The starting design is a 69-residue minibinder against a nitronate monooxygenase domain-containing protein from Agaricomycetes. All structures and binding outcomes here come from computer prediction rather than measurement.

Target sequence: MLGRLHSYKCPHRGCSNGGASGGLLAAQVTAGGGFGFLAAGYRSAASLINELSLARGLLHLTPSDPLPIGVGYLAWQLEEPTANPEALLSAALDNHVQAIWLAFGNNLKEWIKFIRNYDAQHKRARPTTIFVPVSSVEEALVASDEWKVDVLVAQGNESGGHGYGSAPPLFTLVSSILAALPKGGPPVLAAGGLATESLYSDAQKKALVAAKHDMTVRTMAFDHARGTLHWPAGVDGRGLYNHTVKDMDNGVDVETVKVKFEAGVRDGDPDRMLVWSGMGVGLVSEIKSAEEVIHELGDDILQRLKVASELAR

Starting design: SSSPALDLLEALIRIAIDALRNDDDDDDDILRNRVGVLPFFGVAPIFIVEVTKNTKTGEIRVRPSPRPF

This is the structural model for those sequences.
């Protein structure tokens, strides 16, 4: 009985202009029995506060109630010289979010310390749960042992969107992390090569269903086209190959690529439509809503766990 | 017949079990790993399981784990 989770609209739906994944989407995932994350992305603190207010309204929460969603940050956005990182982090913390996800930065320890100090100063009954994606055993051990994060998210090189190009494949990465983590380390979540569904336009969803696994590429071409160039060293993005990538590979001048990209977005050009996607796109025969995924997992999870346990004997 | 998210979880459970099977150096009576899936970044159910091994009997158990949130 999960209601409709994927039909709402986000201001940056289906586009690469740095808009929100939507506080309403995150709230609907939580209302459906999951745990939703709102991407802070490239937002201002004011925009983030507005999205959190929408999420609170959908969940029918009072201002003082815990907000059972998380907020994800691009830490390099917090680290921009013109940023106000305390305002951005405080926007989520003042709104009682239960989790914060921090990725892609040079100062993650500093942001984690800020969150821990905030929770202590405000005597939060439930401390903020901190998620950190990792792409190597070394990163996993630093995040677990030094930073004391609550959840590790393993991100292999096949993942869609931004990630470290040097990352091993997901299953190799998870196996290596588990072998190295000390006893009592945090849980390890796998971020698979599955396509991201929540903010895709209908045209992007159609492209994802039609795509094969060999139609994705890791590249900086889209970041050059968008001007999002301050990702940490070694980070690039995996998306569907298109004319923006082809032009960059052929040495077309970046300003020309940017003009064509902007025109393509404005005109709805399917040959320049940006679609972040993982290598698992070739295994997708249809786009499933978050509601459908939650429903499938809830119906069969205990049976799958019993079968897996018996196989180990 | 099975969803990609459930197939991923089953594979992760096998990896977590295999990480326990050949650990000869641990003095503890019970070895454990906790794993889960995040099938869609930014919009995801989070399911965490605990895999344990009794070092005396070799028995493996898989069960839901409390979420840290």
């Amino acid at each position: 009985m999960l209601g409709r989770l994927h039909s709402y609209k986000c201001p940056h739906r289906g586009c690469s202009n740095g808009g929100a994944s939507g506080g309403l989407l995150a709230a609907q995932v939580t209302a459906g029995g999951g745990f939703g994350f709102l991407a802070a992305g490239y937002r201002s603190a004011a925009s983030l506060i507005n999205e959190l207010s929408l999420a609170r309204g959908l969940l029918h929460l009072t201002p003082s109630d815990p907000l059972p969603i998380g907020v994800g940050y691009l830490a390099w956005q917090l680290e921009e010289p013109t940023a106000n990182p305390e305002a951005l982090l405080s926007a989520a913390l003042d709104n009682h979010v239960q989790a914060i996800w921090l990725a892609f930065g040079n100062n993650l320890k500093e942001w984690i310390k800020f969150i821990r100090n905030y929770d202590a100063q405000h005597k939060r009954a439930r401390p903020t749960t901190i998620f950190v994606p990792v792409s190597s055993v070394e990163e996993a051990l630093v995040a677990s042992d030094e930073w004391k994060v609550d959840v590790l998210v393993a991100q292999g090189n096949e993942s869609g969107g931004h990630g470290y190009g040097s990352a091993p494949p997901l299953f190799t990465l998870v196996s290596s992390i588990l072998a190295a983590l000390p006893k009592g380390g945090p849980p390890v979540l796998a971020a698979g090569g599955l396509a991201t569904e929540s903010l895709y336009s209908d045209a992007q969803k159609k492209a994802l269903v039609a795509a094969k696994h060999d139609m994705t590429v890791r590249t900086m071409a889209f970041d050059h086209a968008r001007g999002t160039l301050h990702w940490p060293a070694g980070v690039d993005g995996r998306g569907l190959y298109n004319h923006t990538v082809k032009d960059m590979d052929n040495g077309v001048d970046v300003e020309t690529v940017k003009v064509k990209f902007e025109a393509g977005v404005r005109d709805g050009d399917p040959d320049r439509m940006l679609v972040w996607s993982g290598m698992g796109v070739g295994l997708v025969s249809e786009i499933k809503s978050a509601e459908e995924v939650i429903h499938e997992l809830g119906d069969d999870i205990l049976q799958r766990l019993k079968v897996a346990s018996e196989l180990a004997r | 017949s099975s969803s990609p998210a459930l197939d991923l979880l089953e594979a992760l459970i096998r990896i977590a079990i295999d990480a326990l099977r050949n650990d000869d150096d641990d003095d503890d009576d019970i070895l454990r790993n906790r794993v889960g899936v995040l099938p869609f970044f930014g919009v995801a159910p989070i399911f965490i399981v605990e895999v344990t091994k009794n070092t005396k009997t070799g028995e493996i158990r898989v069960r839901p784990s409390p979420r840290p949130f």

The binder's helix lays nonpolar side chains against target helices around F171 and I301, while its D7 and E10 form salt bridges with target R304. Its first strand pairs with the backbone of target V188 and A190, and the following loop reaches target F35, F37 and V293. Each trial makes substitutions in the best binder so far, called the reference.

Trial 1. What is the net effect on binding of D7V with P68E?

Result: No net effect is predicted, and the reference stays. Valine removes the helix's salt bridge from position 7 to target R304. Near the binder's tail, E68 keeps proline's backbone hydrogen bond to target R126 but loses the one to T129. New contacts, including one from binder S2 to target R304, may compensate.

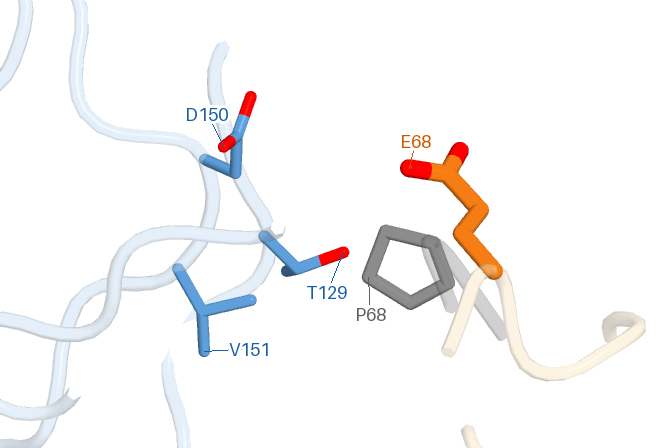
P68E near target T129, D150 and V151, with the old side chain gray, the new one orange and target residues blue. These views use one predicted model apiece and draw its polar contacts as dashes; the text follows the consensus of the predictions, so the two can differ.

Trial 2. Would R34F with L38F tighten or loosen the grip on the target?

Result: Loosen it, the prediction says, so both are dropped. In the first strand, F34 still touches target P187 and pairs with V188, but cannot make arginine's hydrogen bond to the G185 backbone. F38 trades target V153 for F37 and W101 and adds a backbone bond to G192. The lost polar bond or the extra bulk could be responsible.

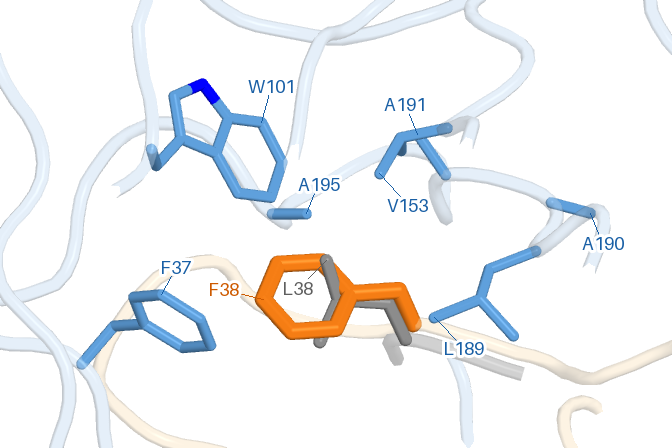
L38F among target F37, W101, V153 and A190.

Trial 3. Is the I15F, E59Q variant worth synthesizing for tighter binding?

Result: No, it is predicted to bind worse and is set aside. Helix residue I15 rests on target F171, V174 and S175; phenylalanine exchanges V174 for L178, and binder L12 loses target A190. The ring may fit this patch poorly. Position 59, in the third strand, has no stable contact either way, though an effect of its lost charge cannot be excluded.

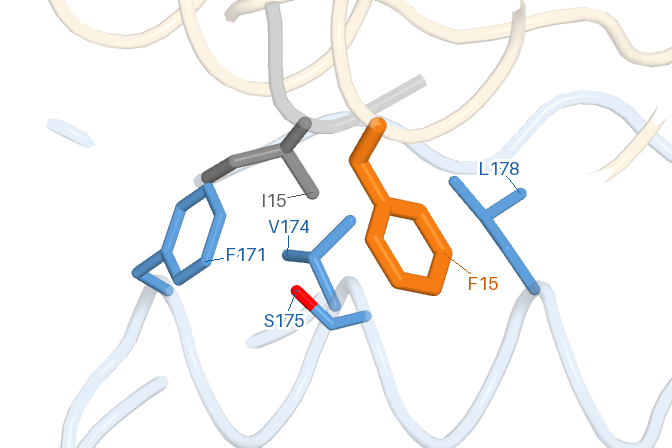
I15F beside target F171, V174, S175 and L178.

Trial 4. Would I13L compromise the binder's hold?

Result: Unlikely; the predicted hold stays about the same, and the reference stands. Both side chains lie against target A308 from the helix, suggesting that this spot accepts either branching pattern.

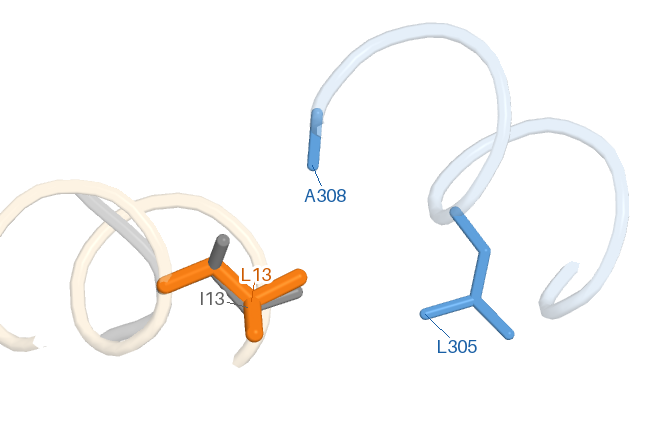
I13L next to target L305 and A308.

Trial 5. Does L9K with G36V reduce how well the binder holds on?

Result: Yes, the predicted hold is greatly reduced, and neither is kept. In the reference, helix residue L9 meets target I301 and strand residue G36 pairs with target V188 and A190. The variant cannot be placed reliably, so its contacts are unknown. Lysine may bring charge into a nonpolar site, and valine may crowd the paired strands.

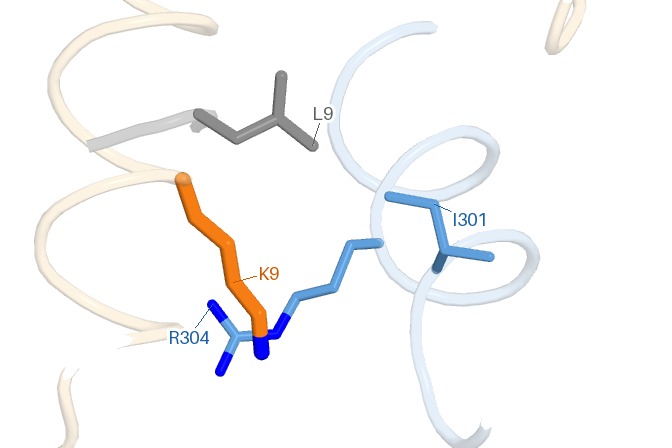
L9K near target I301 and R304, with the variant laid onto the earlier design's pose.

Trial 6. Is binding increased, decreased or unchanged by R21L?

Result: Essentially unchanged in the prediction, leaving the reference in place. Neither arginine nor leucine engages the target consistently from this helix position, which may be why the charge matters little.

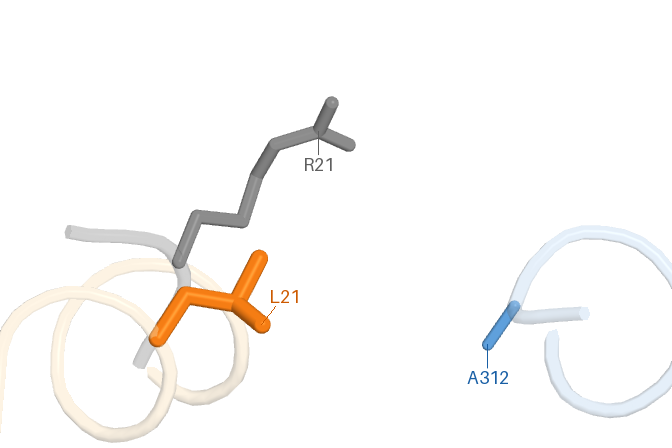
R21L near target A312.

Trial 7. What net effect does F41P have on binding?

Result: A net gain is predicted, and this variant becomes the reference. Phenylalanine and proline both only graze target T196 from the loop, so direct contact does not explain the gain. Binder P39 picks up target V293, while binder L12, V35 and F40 each lose a contact. Proline restricts the backbone and may settle the loop in a favorable shape.

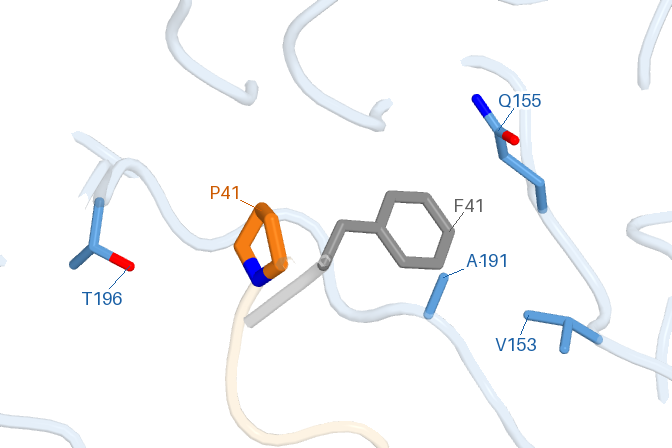
F41P near target V153, Q155, A191 and T196.

Trial 8. Would S2Q tighten or loosen the grip?

Result: Neither, according to the prediction, and it is not adopted. At the binder's N-terminus, serine brushes target K288 and glutamine brushes target R4. Such faint contacts probably contribute little.

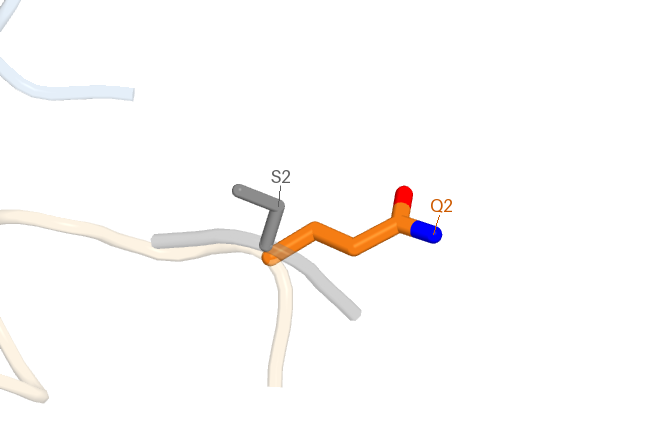
S2Q, with no target residue close enough to be drawn.

Trial 9. If the goal is tighter binding, is L9K with F40Y worth making?

Result: No, it is predicted to bind far worse, and the reference remains. K9 still touches target I301, but puts a positive charge by that nonpolar residue and near target R304; binder D7 loses its salt bridge to R304. In the loop, Y40 keeps target V293 but swaps S289 and A290 for T196. Two steep declines now involve L9K, which casts suspicion on it, although it is never tested alone.

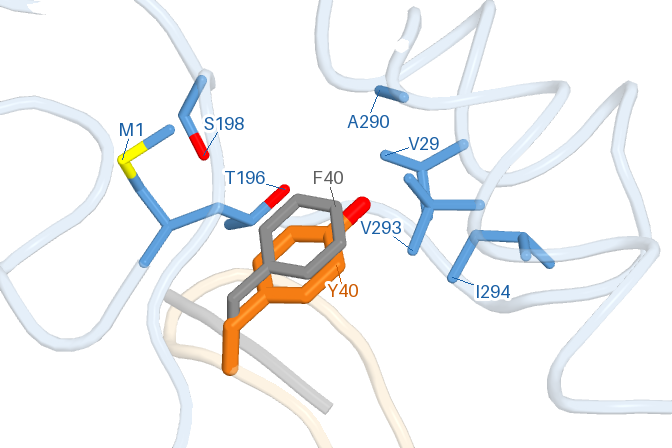
F40Y among target T196, A290, V293 and I294.

Trial 10. Is D25E with G42P likely to compromise the hold?

Result: Yes, a weaker hold is predicted, so both are discarded. Loop position 25 has no lasting target contact with either acid. Binder G42 makes a backbone hydrogen bond with target F37, whereas P42 only leans against it. Proline has no amide hydrogen to donate, making that lost bond a plausible cause.

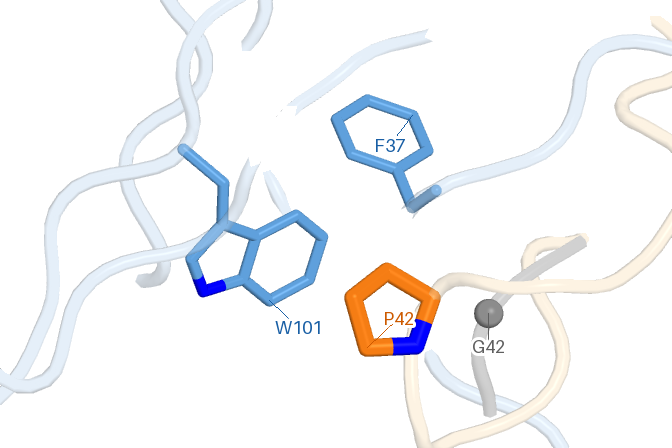
G42P beside target F37 and W101.

Trial 11. Does G42L with I46Y weaken the hold on the target?

Result: No, the predicted hold is about the same, and the reference is retained. L42 preserves the backbone bond to target F37 and adds packing against F37, A39 and W101. Farther along the loop, Y46 keeps target G33 but loses I294. Position 42 thus seems to have room for a side chain if its backbone bond survives, though the two substitutions could offset each other.

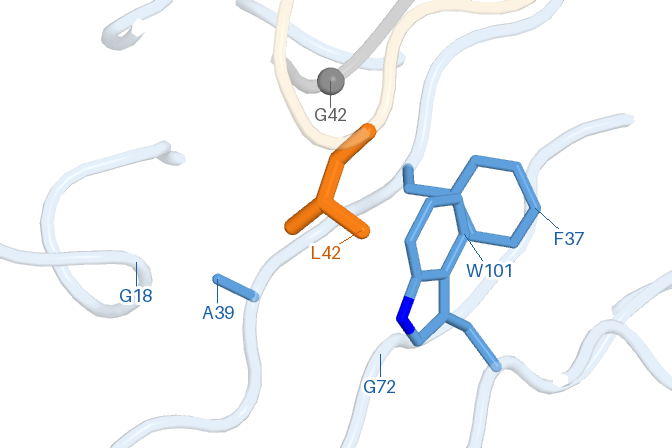
G42L among target F37, A39 and W101.

Trial 12. Should binding after L12A be classified as increased, decreased or unchanged?

Result: Roughly unchanged, as modelled, and leucine is kept. Alanine gives up the helix's contacts from this position to target V174 and A190. Binder V35 gains target L178, and binder P39 and F40 gain target L194, perhaps making up the difference.

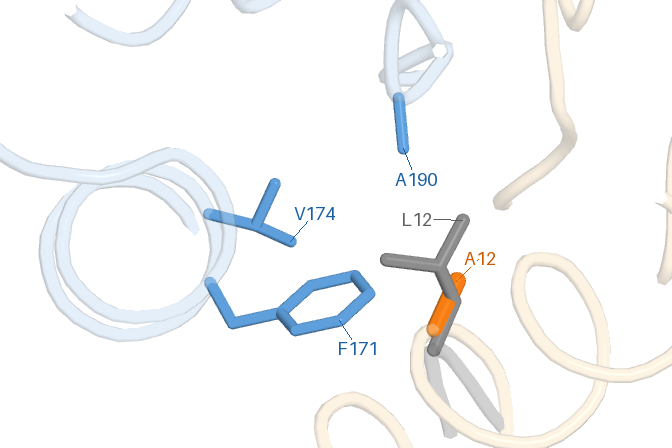
L12A near target F171, V174 and A190.

Trial 13. What is the net effect of R34Y with G36V?

Result: A large net loss in predicted binding, so the reference holds. Binder R34 and G36 tie the first strand to target G185, P187, V188 and A190, and the variant has no dependable binding position. Both variants containing G36V share that outcome, hinting that a branched side chain obstructs strand pairing. Losing arginine may also contribute.

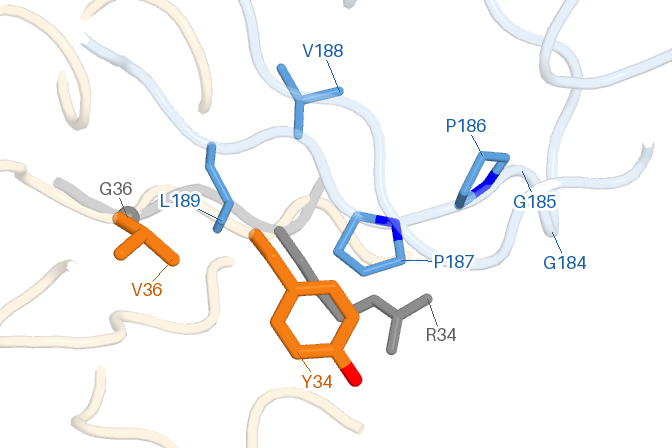
R34Y and G36V along target G184 to L189.

Trial 14. Would L38V with I46K tighten or loosen the grip?

Result: Tighten it, by prediction, and both enter the reference. V38 keeps leucine's packing on target W101 and A191 and its backbone bond to A190, adding L189 and a backbone bond to G192. K46 retains target G33 but loses I294, while binder A44 and F47 gain target F131 and G298, respectively. Compact, strand-favoring valine may fit better here. However, F38 also bonded to target G192 in a weaker variant, and neither substitution is tested separately.

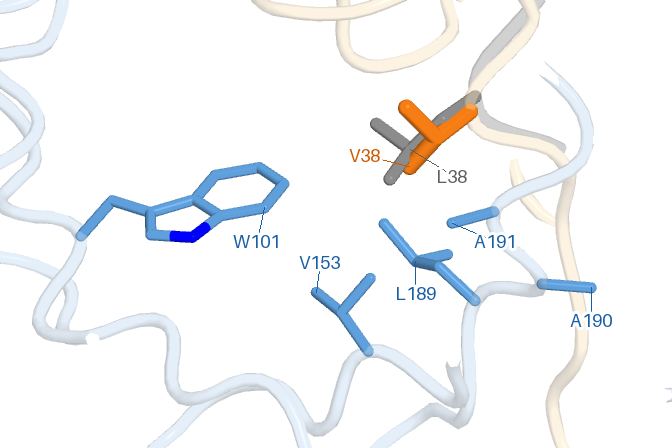
L38V among target W101, V153, L189, A190 and A191.

The best design overall carries L38V, F41P and I46K. It has a confidently modelled interface and is predicted to bind far better than the start.

Final design: SSSPALDLLEALIRIAIDALRNDDDDDDDILRNRVGVVPFPGVAPKFIVEVTKNTKTGEIRVRPSPRPF

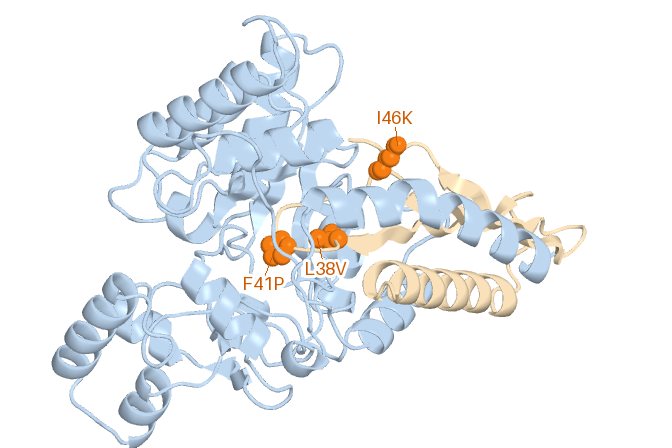
The final complex, with the target pale blue, the binder pale orange and side chains that differ from the start as orange spheres.

The predictions favor a binder that pairs its strand with target V188, A190 and G192, using arginine at 34, glycine at 36 and a compact nonpolar residue such as valine at 38. In the loop, they favor proline at 41, phenylalanine at 40 against target A290 and V293, and a residue at 42 that can hydrogen-bond to the backbone of target F37; lysine is accepted at 46. On the helix, they favor aliphatic side chains at 9 and 15, facing target I301 and the F171 patch, and the best design keeps acids at 7 and 10 beside target R304. Binder positions 2, 7, 12, 13 and 21 tolerate the changes tried. The substitutions to avoid, each judged only as part of a pair, are chiefly L9K and G36V, followed by G42P, F40Y and aromatic rings at 15, 34 or 38.